User: How can a small binder cover exposed hydrophobic side chains while also satisfying the polar and charged groups between them? That is the problem at this site on the HTH iclR-type domain-containing protein from Porphyrobacter sp. CACIAM 03H1.

Target: MINDLHRAAQSSGSYAAVNDSSYADDACLEAAKMLQAQRQKRFSYFSNRAMFTDLCWDILLCLFIGDAEARSASLGELSGAANCSPSTALRWLNVLVEEGIVRIVNHSEHVPEIGVALSAQGHSTMRRYLIDVATDSAPAMQP

Starting 91-residue minibinder: SEEEALRELKQNARIMAYLVPDEEDRRRFARALAEAEKAESPEEFLRALRRAIRSGSEKLQAWVIRFLEYNLEHDPGAEAVRAIYEAVRRG

Predicted structure:
Amino acid sequence: MINDLHRAAQSSGSYAAVNDSSYADDACLEAAKMLQAQRQKRFSYFSNRAMFTDLCWDILLCLFIGDAEARSASLGELSGAANCSPSTALRWLNVLVEEGIVRIVNHSEHVPEIGVALSAQGHSTMRRYLIDVATDSAPAMQP
Amino acid sequence: SEEEALRELKQNARIMAYLVPDEEDRRRFARALAEAEKAESPEEFLRALRRAIRSGSEKLQAWVIRFLEYNLEHDPGAEAVRAIYEAVRRG
């Protein structure tokens, strides 16, 4: 509900000039299209659609970012990044491990410190997807 | 449903097995779990899983309890985790 409670500096001018929401609406539409395309593009790189939820995707992004920043991800960090309970994160982690996308790399007796990383296959697939996304986001004008 | 409950129990047990810290315990438990996974009902599975854990080392048994308690502490409503915990501790 967007109403103009302020008396906008609307004198005898055009109402179109006061309604900048049409320009903002166009930007929102383009952002929505971009997000939708990025989300749909995942299916071109990952074949097991039954395992894909937003939680699995959050886990994969977290692991890719951690690897690029030269740090391992812990089970505790993955639960936080996915904004879910540890048991929920573990359920999807099991799917990713069984699909060969994720590996356990540090077996700790302290459960939240158990280390998780992308496998070589998982890293390569994520990298290809992310390059594709980054290329599609390039400006339409090119040299 | 009973089929979904059984599936969730098996899923929780499998990820637990992947995470066992000691390599020898992990390998032995994985083998015992594969046999337990032949169960066709939640109750049969829980009994087989309890036996698999109890036949393992004292270190494995202690770690399993810590793993389950960690999960329940952060997700008290995790029914599959609770069911496994109660089966291992004899309810």

Advisor: Shape and polarity have to match together. All structures here are computed, so every binding effect is a prediction rather than a measurement. Each variant builds on the parent sequence, the best design so far, and only improvements carry forward.

User: In binder helix 1, Y18 lies against target V97 and E98 and makes a backbone hydrogen bond to target H107, which binder R26 touches from helix 2. Does the binder bind better with Y18F/R26H?

Advisor: No, it is predicted to be far worse, with no reliable bound pose. Losing either the tyrosine hydroxyl or the arginine's charge and reach could be responsible.

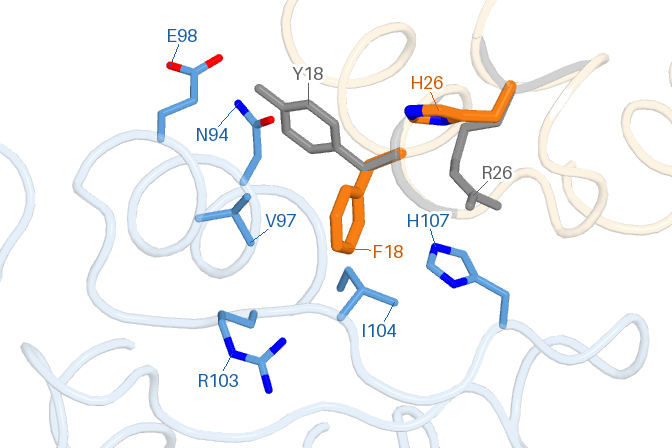
Y18F/R26H is overlaid on the parent's pose near target V97, E98 and H107, with old side chains gray, new ones orange and target residues blue. The close-ups each come from a single predicted structure, whose polar contacts are dashed; the description keeps to bonds found in a majority of the models.

User: Binder E8, in helix 1, grazes target R91. Does E8D raise, lower or preserve binding?

Advisor: It roughly preserves predicted binding. The shorter aspartate has no lasting target contact, suggesting that the brush with R91 contributes little.

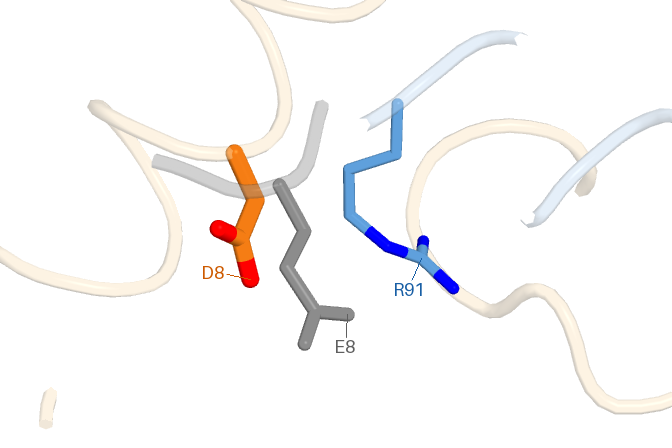
E8D is shown beside target R91.

User: Y18F/D75I pairs the swap beside target V97 and E98 with one at binder loop residue D75, which hydrogen-bonds to target S85 and S87. Gain, loss or wash?

Advisor: A large predicted loss, and the binder cannot be placed with confidence. Isoleucine's side chain cannot hydrogen-bond to the serines, but Y18F may also contribute.

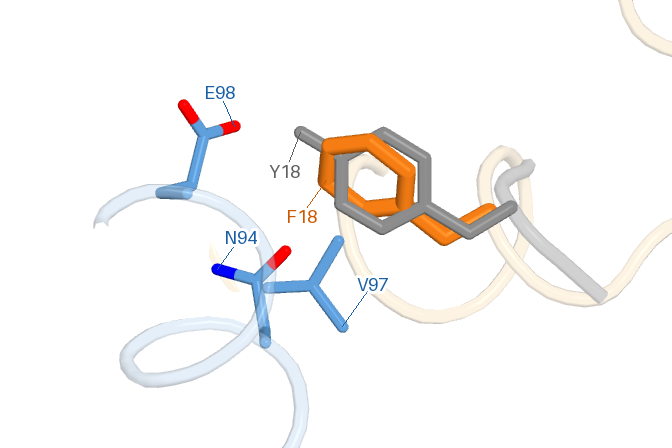
Y18F is shown with target N94, V97 and E98.

User: Binder L19, in helix 1, rests on target I104 and I114, while V20 in the following loop skims target H107. Does L19W/V20Q hold on as well as before?

Advisor: Yes, about as well in the prediction. W19 keeps both isoleucines, adds target L90, L93 and V116, and hydrogen-bonds to target N94. Q20 still skims H107, which binder P21 now meets. However, binder R14 loses its salt bridge to target E98 and binder Y18 leaves target V97, so gains and losses may cancel.

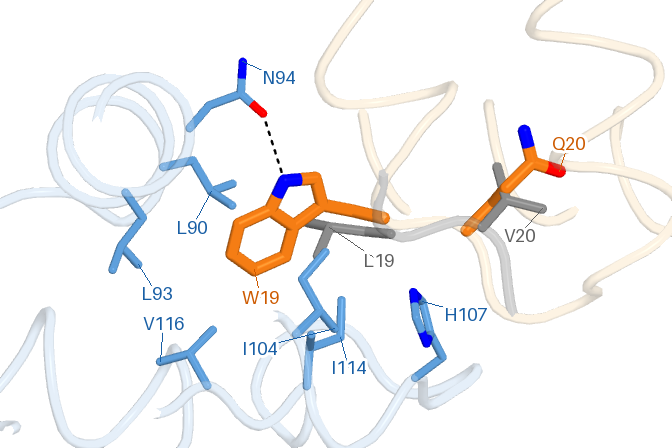
L19W/V20Q is shown among target L90, L93, N94, I104, H107, I114 and V116.

User: Binder E8 only brushes target R91, and binder V81, in helix 5, has no regular partner. Is binding better with E8Q/V81L?

Advisor: No, it is predicted to be about the same. Q8 makes no lasting contact and L81 just reaches target S87, so both positions seem peripheral.

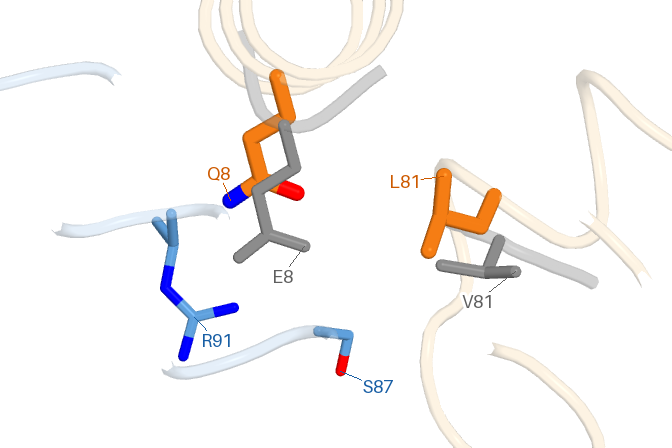
E8Q/V81L is shown with target S87 and R91.

User: Y18K replaces the binder ring lying against target V97 and E98. Does it raise, lower or preserve binding?

Advisor: It raises predicted binding greatly, and this variant becomes the parent sequence. K18 keeps the V97 contact and the backbone bond to target H107, hydrogen-bonds to target N94, and forms a salt bridge with E98 as binder R14 loses its own. Lysine probably suits this mixed patch because its carbon chain covers the valine while its charged tip serves the polar neighbors.

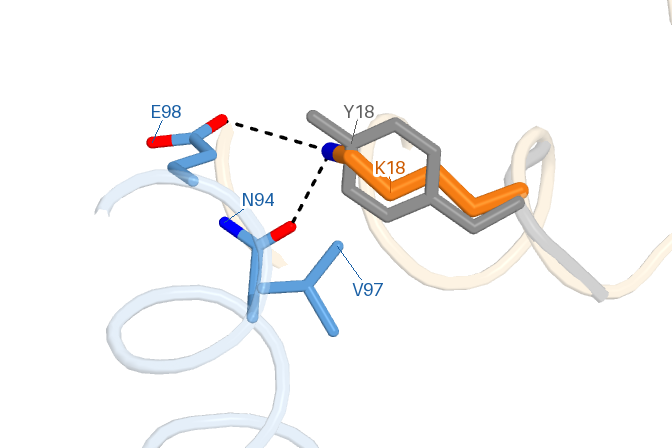
Y18K is shown against target N94, V97 and E98.

User: In this parent, W63 of binder helix 4 touches target E109 and V111 and hydrogen-bonds to the E109 backbone. Is W63N a gain, loss or wash?

Advisor: A predicted loss. N63 scarcely reaches E109, and binder F67 loses V111, although binder R26 gains a hydrogen bond to target H107. Asparagine is probably too small to replace the indole against this target loop.

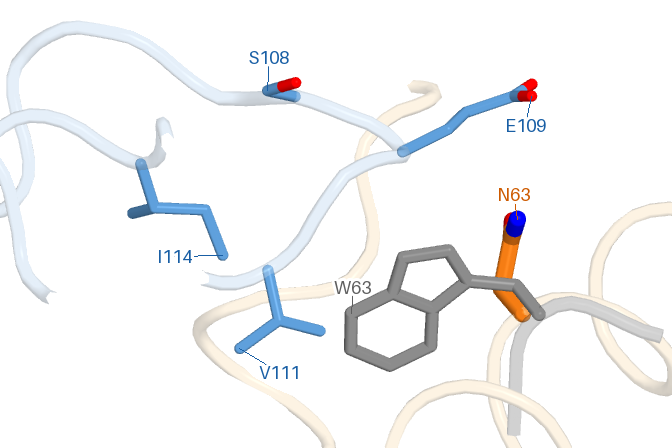
W63N is shown near target S108, E109, V111 and I114.

User: Binder K18 engages target N94, V97, E98 and H107, while F67 in binder helix 4 covers target L90 and V111. Does K18V/F67W hold on as well?

Advisor: No, it is expected to hold far less well, and no trustworthy pose emerges. Valine cannot supply lysine's salt bridge, and tryptophan may crowd its neighbors, but the effects cannot be separated.

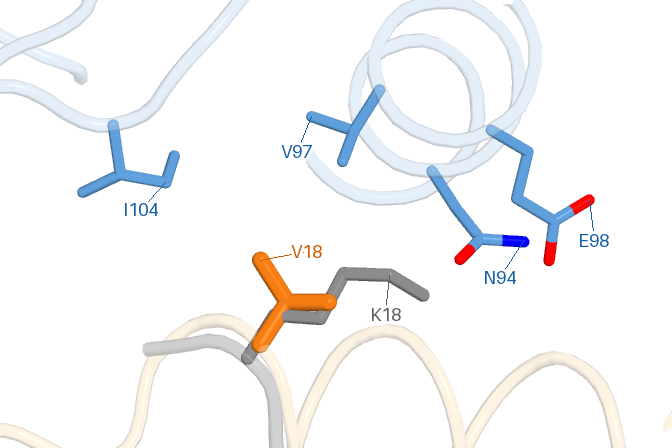
K18V is shown with target N94, V97, E98 and I104.

User: In a binder loop, D75 hydrogen-bonds to target S85 and S87, and A78 grazes that same S87. Does D75S/A78M bind better?

Advisor: No, it is predicted to be worse. S75 bonds only to S85, while M78 leans on S87 and binder N71 gains a hydrogen bond there. Binder I15 loses target L93. The new contacts may not compensate for a carboxylate that spans both serines.

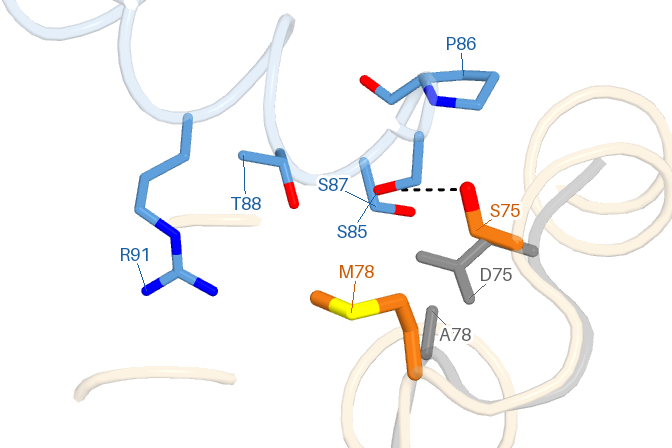
D75S/A78M is shown near target S85, P86 and S87.

User: Binder loop residue P21 sits against target S108 and E109, and R66 in binder helix 4 forms a salt bridge with that glutamate. Does P21E/R66F raise, lower or preserve binding?

Advisor: It lowers predicted binding sharply, leaving no dependable pose. Adding a negative charge near E109 while removing its positive partner is a plausible cause, as is losing proline's rigidity.

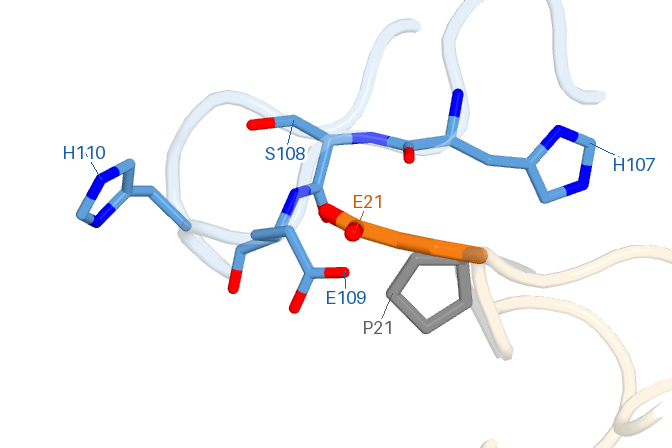
P21E is overlaid on the parent's pose beside target H107, S108, E109 and H110.

User: Q11, in binder helix 1, lightly touches target R91 and N94, and binder F67 covers target L90 and V111. Quick check on Q11N/F67N: gain, loss or wash?

Advisor: A computed loss. N11 only grazes N94, N67 keeps V111 but loses L90, and binder I15 leaves target L93. Reduced hydrophobic cover may outweigh a new salt bridge from binder E8 to R91 and a hydrogen bond from binder R26 to target H107.

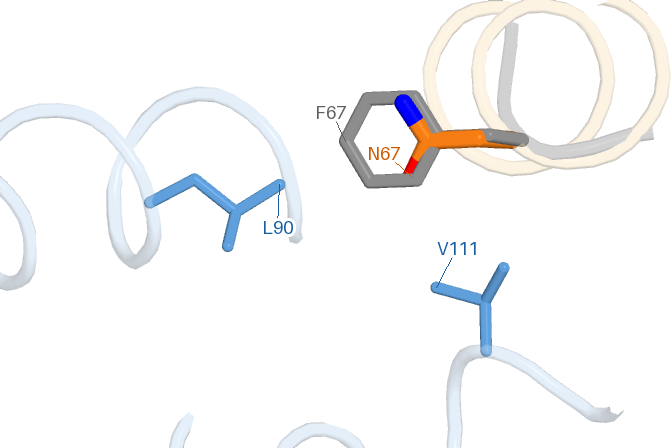
F67N is shown with target L90 and V111.

User: Binder R26 rests on target H107, and N71 in binder helix 4 hydrogen-bonds to the backbone of target S87. Does R26S/N71T hold on as well as the parent?

Advisor: No, its predicted hold is far weaker. S26 has no stable target contact, T71 touches S87 without the hydrogen bond, and binder I15 loses target L93. Both replacements may be too short, though either could dominate.

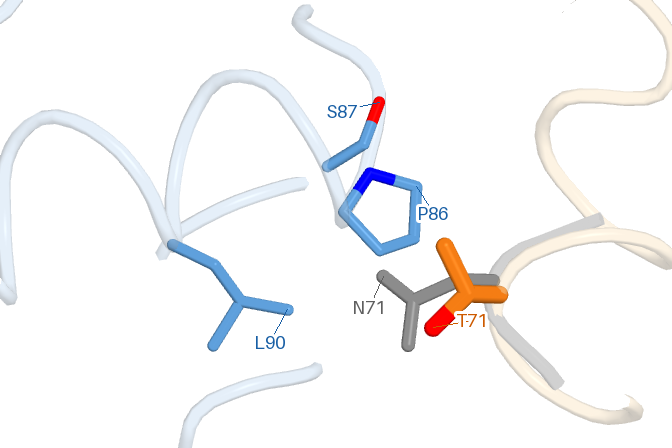
N71T is shown beside target P86, S87 and L90.

User: Does the binder do better with R26Y alone, replacing the arginine against target H107?

Advisor: No, predicted binding is far worse, with no credible pose. This single swap suggests that arginine's charge or flexible reach matters more than its modest contact implies.

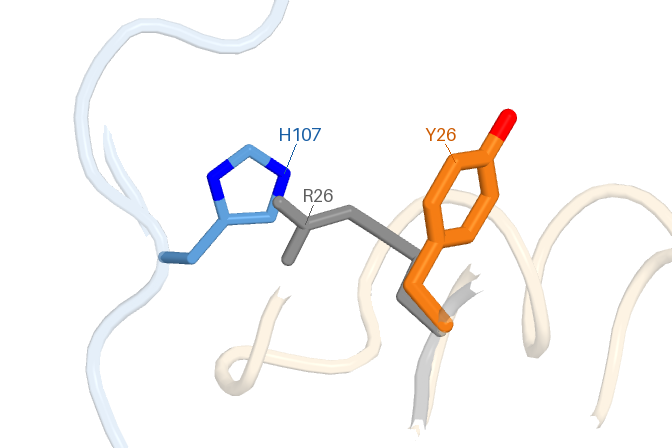
R26Y is overlaid on the parent's pose next to target H107.

User: N12, in binder helix 1, has no consistent partner, while binder F67 meets target L90 and V111. Does N12F/F67L raise, lower or preserve binding?

Advisor: It raises predicted binding, so both swaps join Y18K in the parent sequence. F12 now covers L90, and L67 keeps V111. Binder N71 settles against target S87, while binder I15 loses target L93. Sharing the hydrophobic patch this way between helices may fit better, but neither swap can be credited alone.

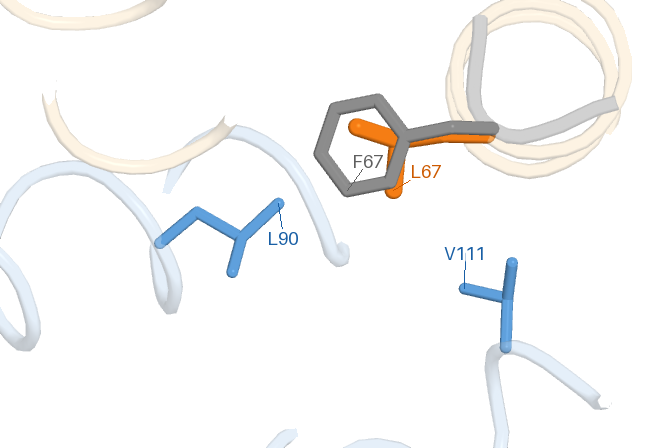
F67L is shown with target L90 and V111.

User: Binder L67 touches target V111, and binder N71 lies against target S87, bonding to its backbone. Is L67Y/N71L a gain, loss or wash?

Advisor: A predicted wash. Y67 reaches target L90 as well as V111, and L71 trades S87 for target P86 and L90. Binder F12 shifts from L90 to S87, and binder E8 gains a salt bridge to target R91. These additions may offset the lost hydrogen bond.

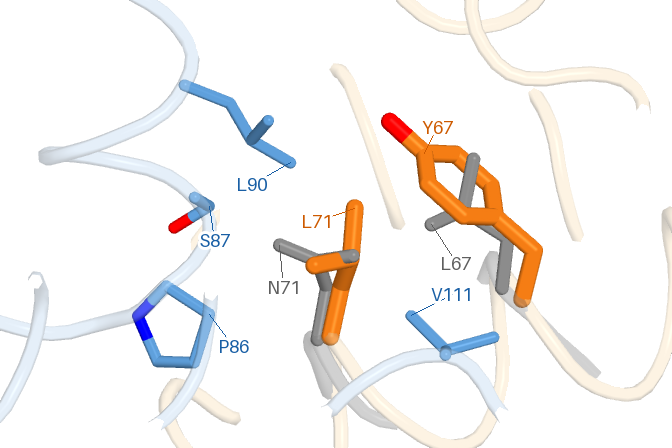
L67Y/N71L is shown among target P86, S87, L90 and V111.

User: I15, in binder helix 1, nestles against target L90 and N94. Does I15L still hold on as well?

Advisor: No, it holds far less well in the prediction. L15 has the same partners, and binder R14 even regains its salt bridge to target E98, so the contacts do not explain the drop. Isoleucine's branching near the backbone may matter.

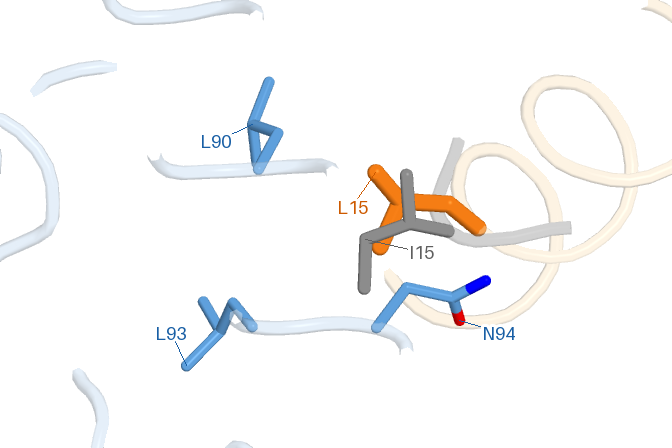
I15L is shown with target L90, L93 and N94.

User: Binder K18 bonds to target N94, E98 and H107 and lies across target V97. Does K18Q raise, lower or preserve binding?

Advisor: It lowers modelled binding. Q18 keeps V97 and the backbone bond to H107 but loses the N94 hydrogen bond and E98 salt bridge. Binder R14 picks up E98, and binder I15 gains a backbone hydrogen bond to N94, apparently without matching what lysine's charged tip provides.

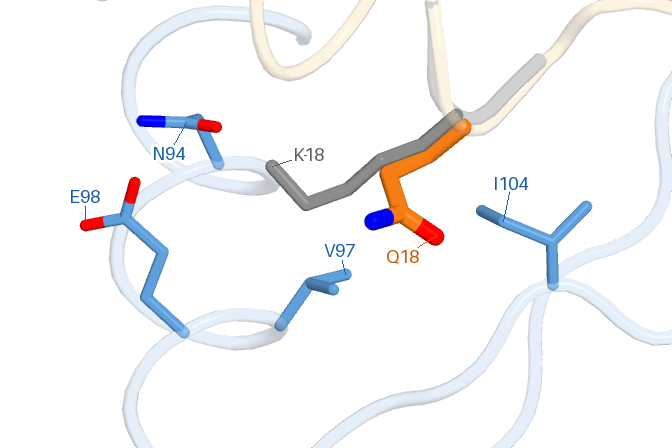
K18Q is shown near target N94, V97, E98 and I104.

User: Y70, in binder helix 4, presses against target P86, V111 and P112. Is binding better with Y70M?

Advisor: No, it is predicted to be far worse. M70 touches the same residues and binder I15 regains target L93, so contacts alone offer no explanation. A flat aromatic ring may suit the prolines better than a flexible chain does.

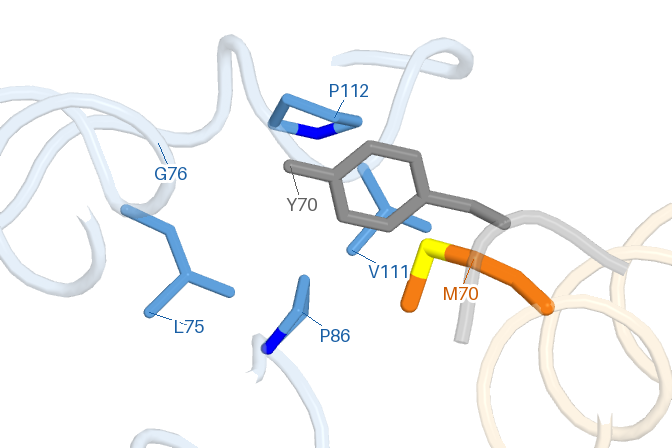
Y70M is shown with target L75, G76, P86, V111 and P112.

User: Which design is best overall?

Advisor: The one carrying N12F/Y18K/F67L, which is predicted to bind far better than the start and has a confidently modelled interface.

Final sequence: SEEEALRELKQFARIMAKLVPDEEDRRRFARALAEAEKAESPEEFLRALRRAIRSGSEKLQAWVIRLLEYNLEHDPGAEAVRAIYEAVRRG

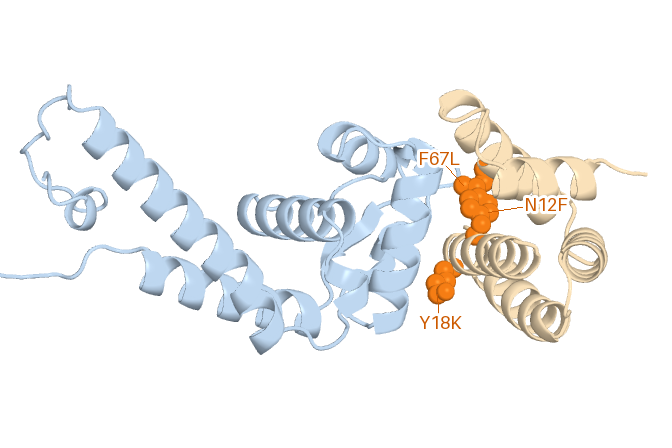
The final complex shows the target in pale blue and the binder in pale orange, with side chains changed from the start as orange spheres.

User: What does this target want from a binder?

Advisor: The predictions favor hydrophobic cover from binder helices 1 and 4, bordered by well-placed polar groups. In helix 1, F12 and I15 cover target L90, L19 meets target I104 and I114, and K18 supplies a long, positive side chain for target N94, V97 and E98. In helix 4, L67 meets target V111, while aromatic W63 and Y70 lie against target E109 and the target prolines, respectively. Around these, binder P21 and R26 meet the target loop from H107 to E109, and binder N71 and D75 supply hydrogen bonds around target S85 and S87.

The predictions argue against neutralizing binder K18, removing the rings of W63 or Y70, putting tyrosine at 26, or even exchanging I15 for leucine. Paired swaps suggest, less firmly, keeping binder P21, R66 and D75. Binder position 8 seems tolerant, and extra contacts alone do not ensure better predicted binding.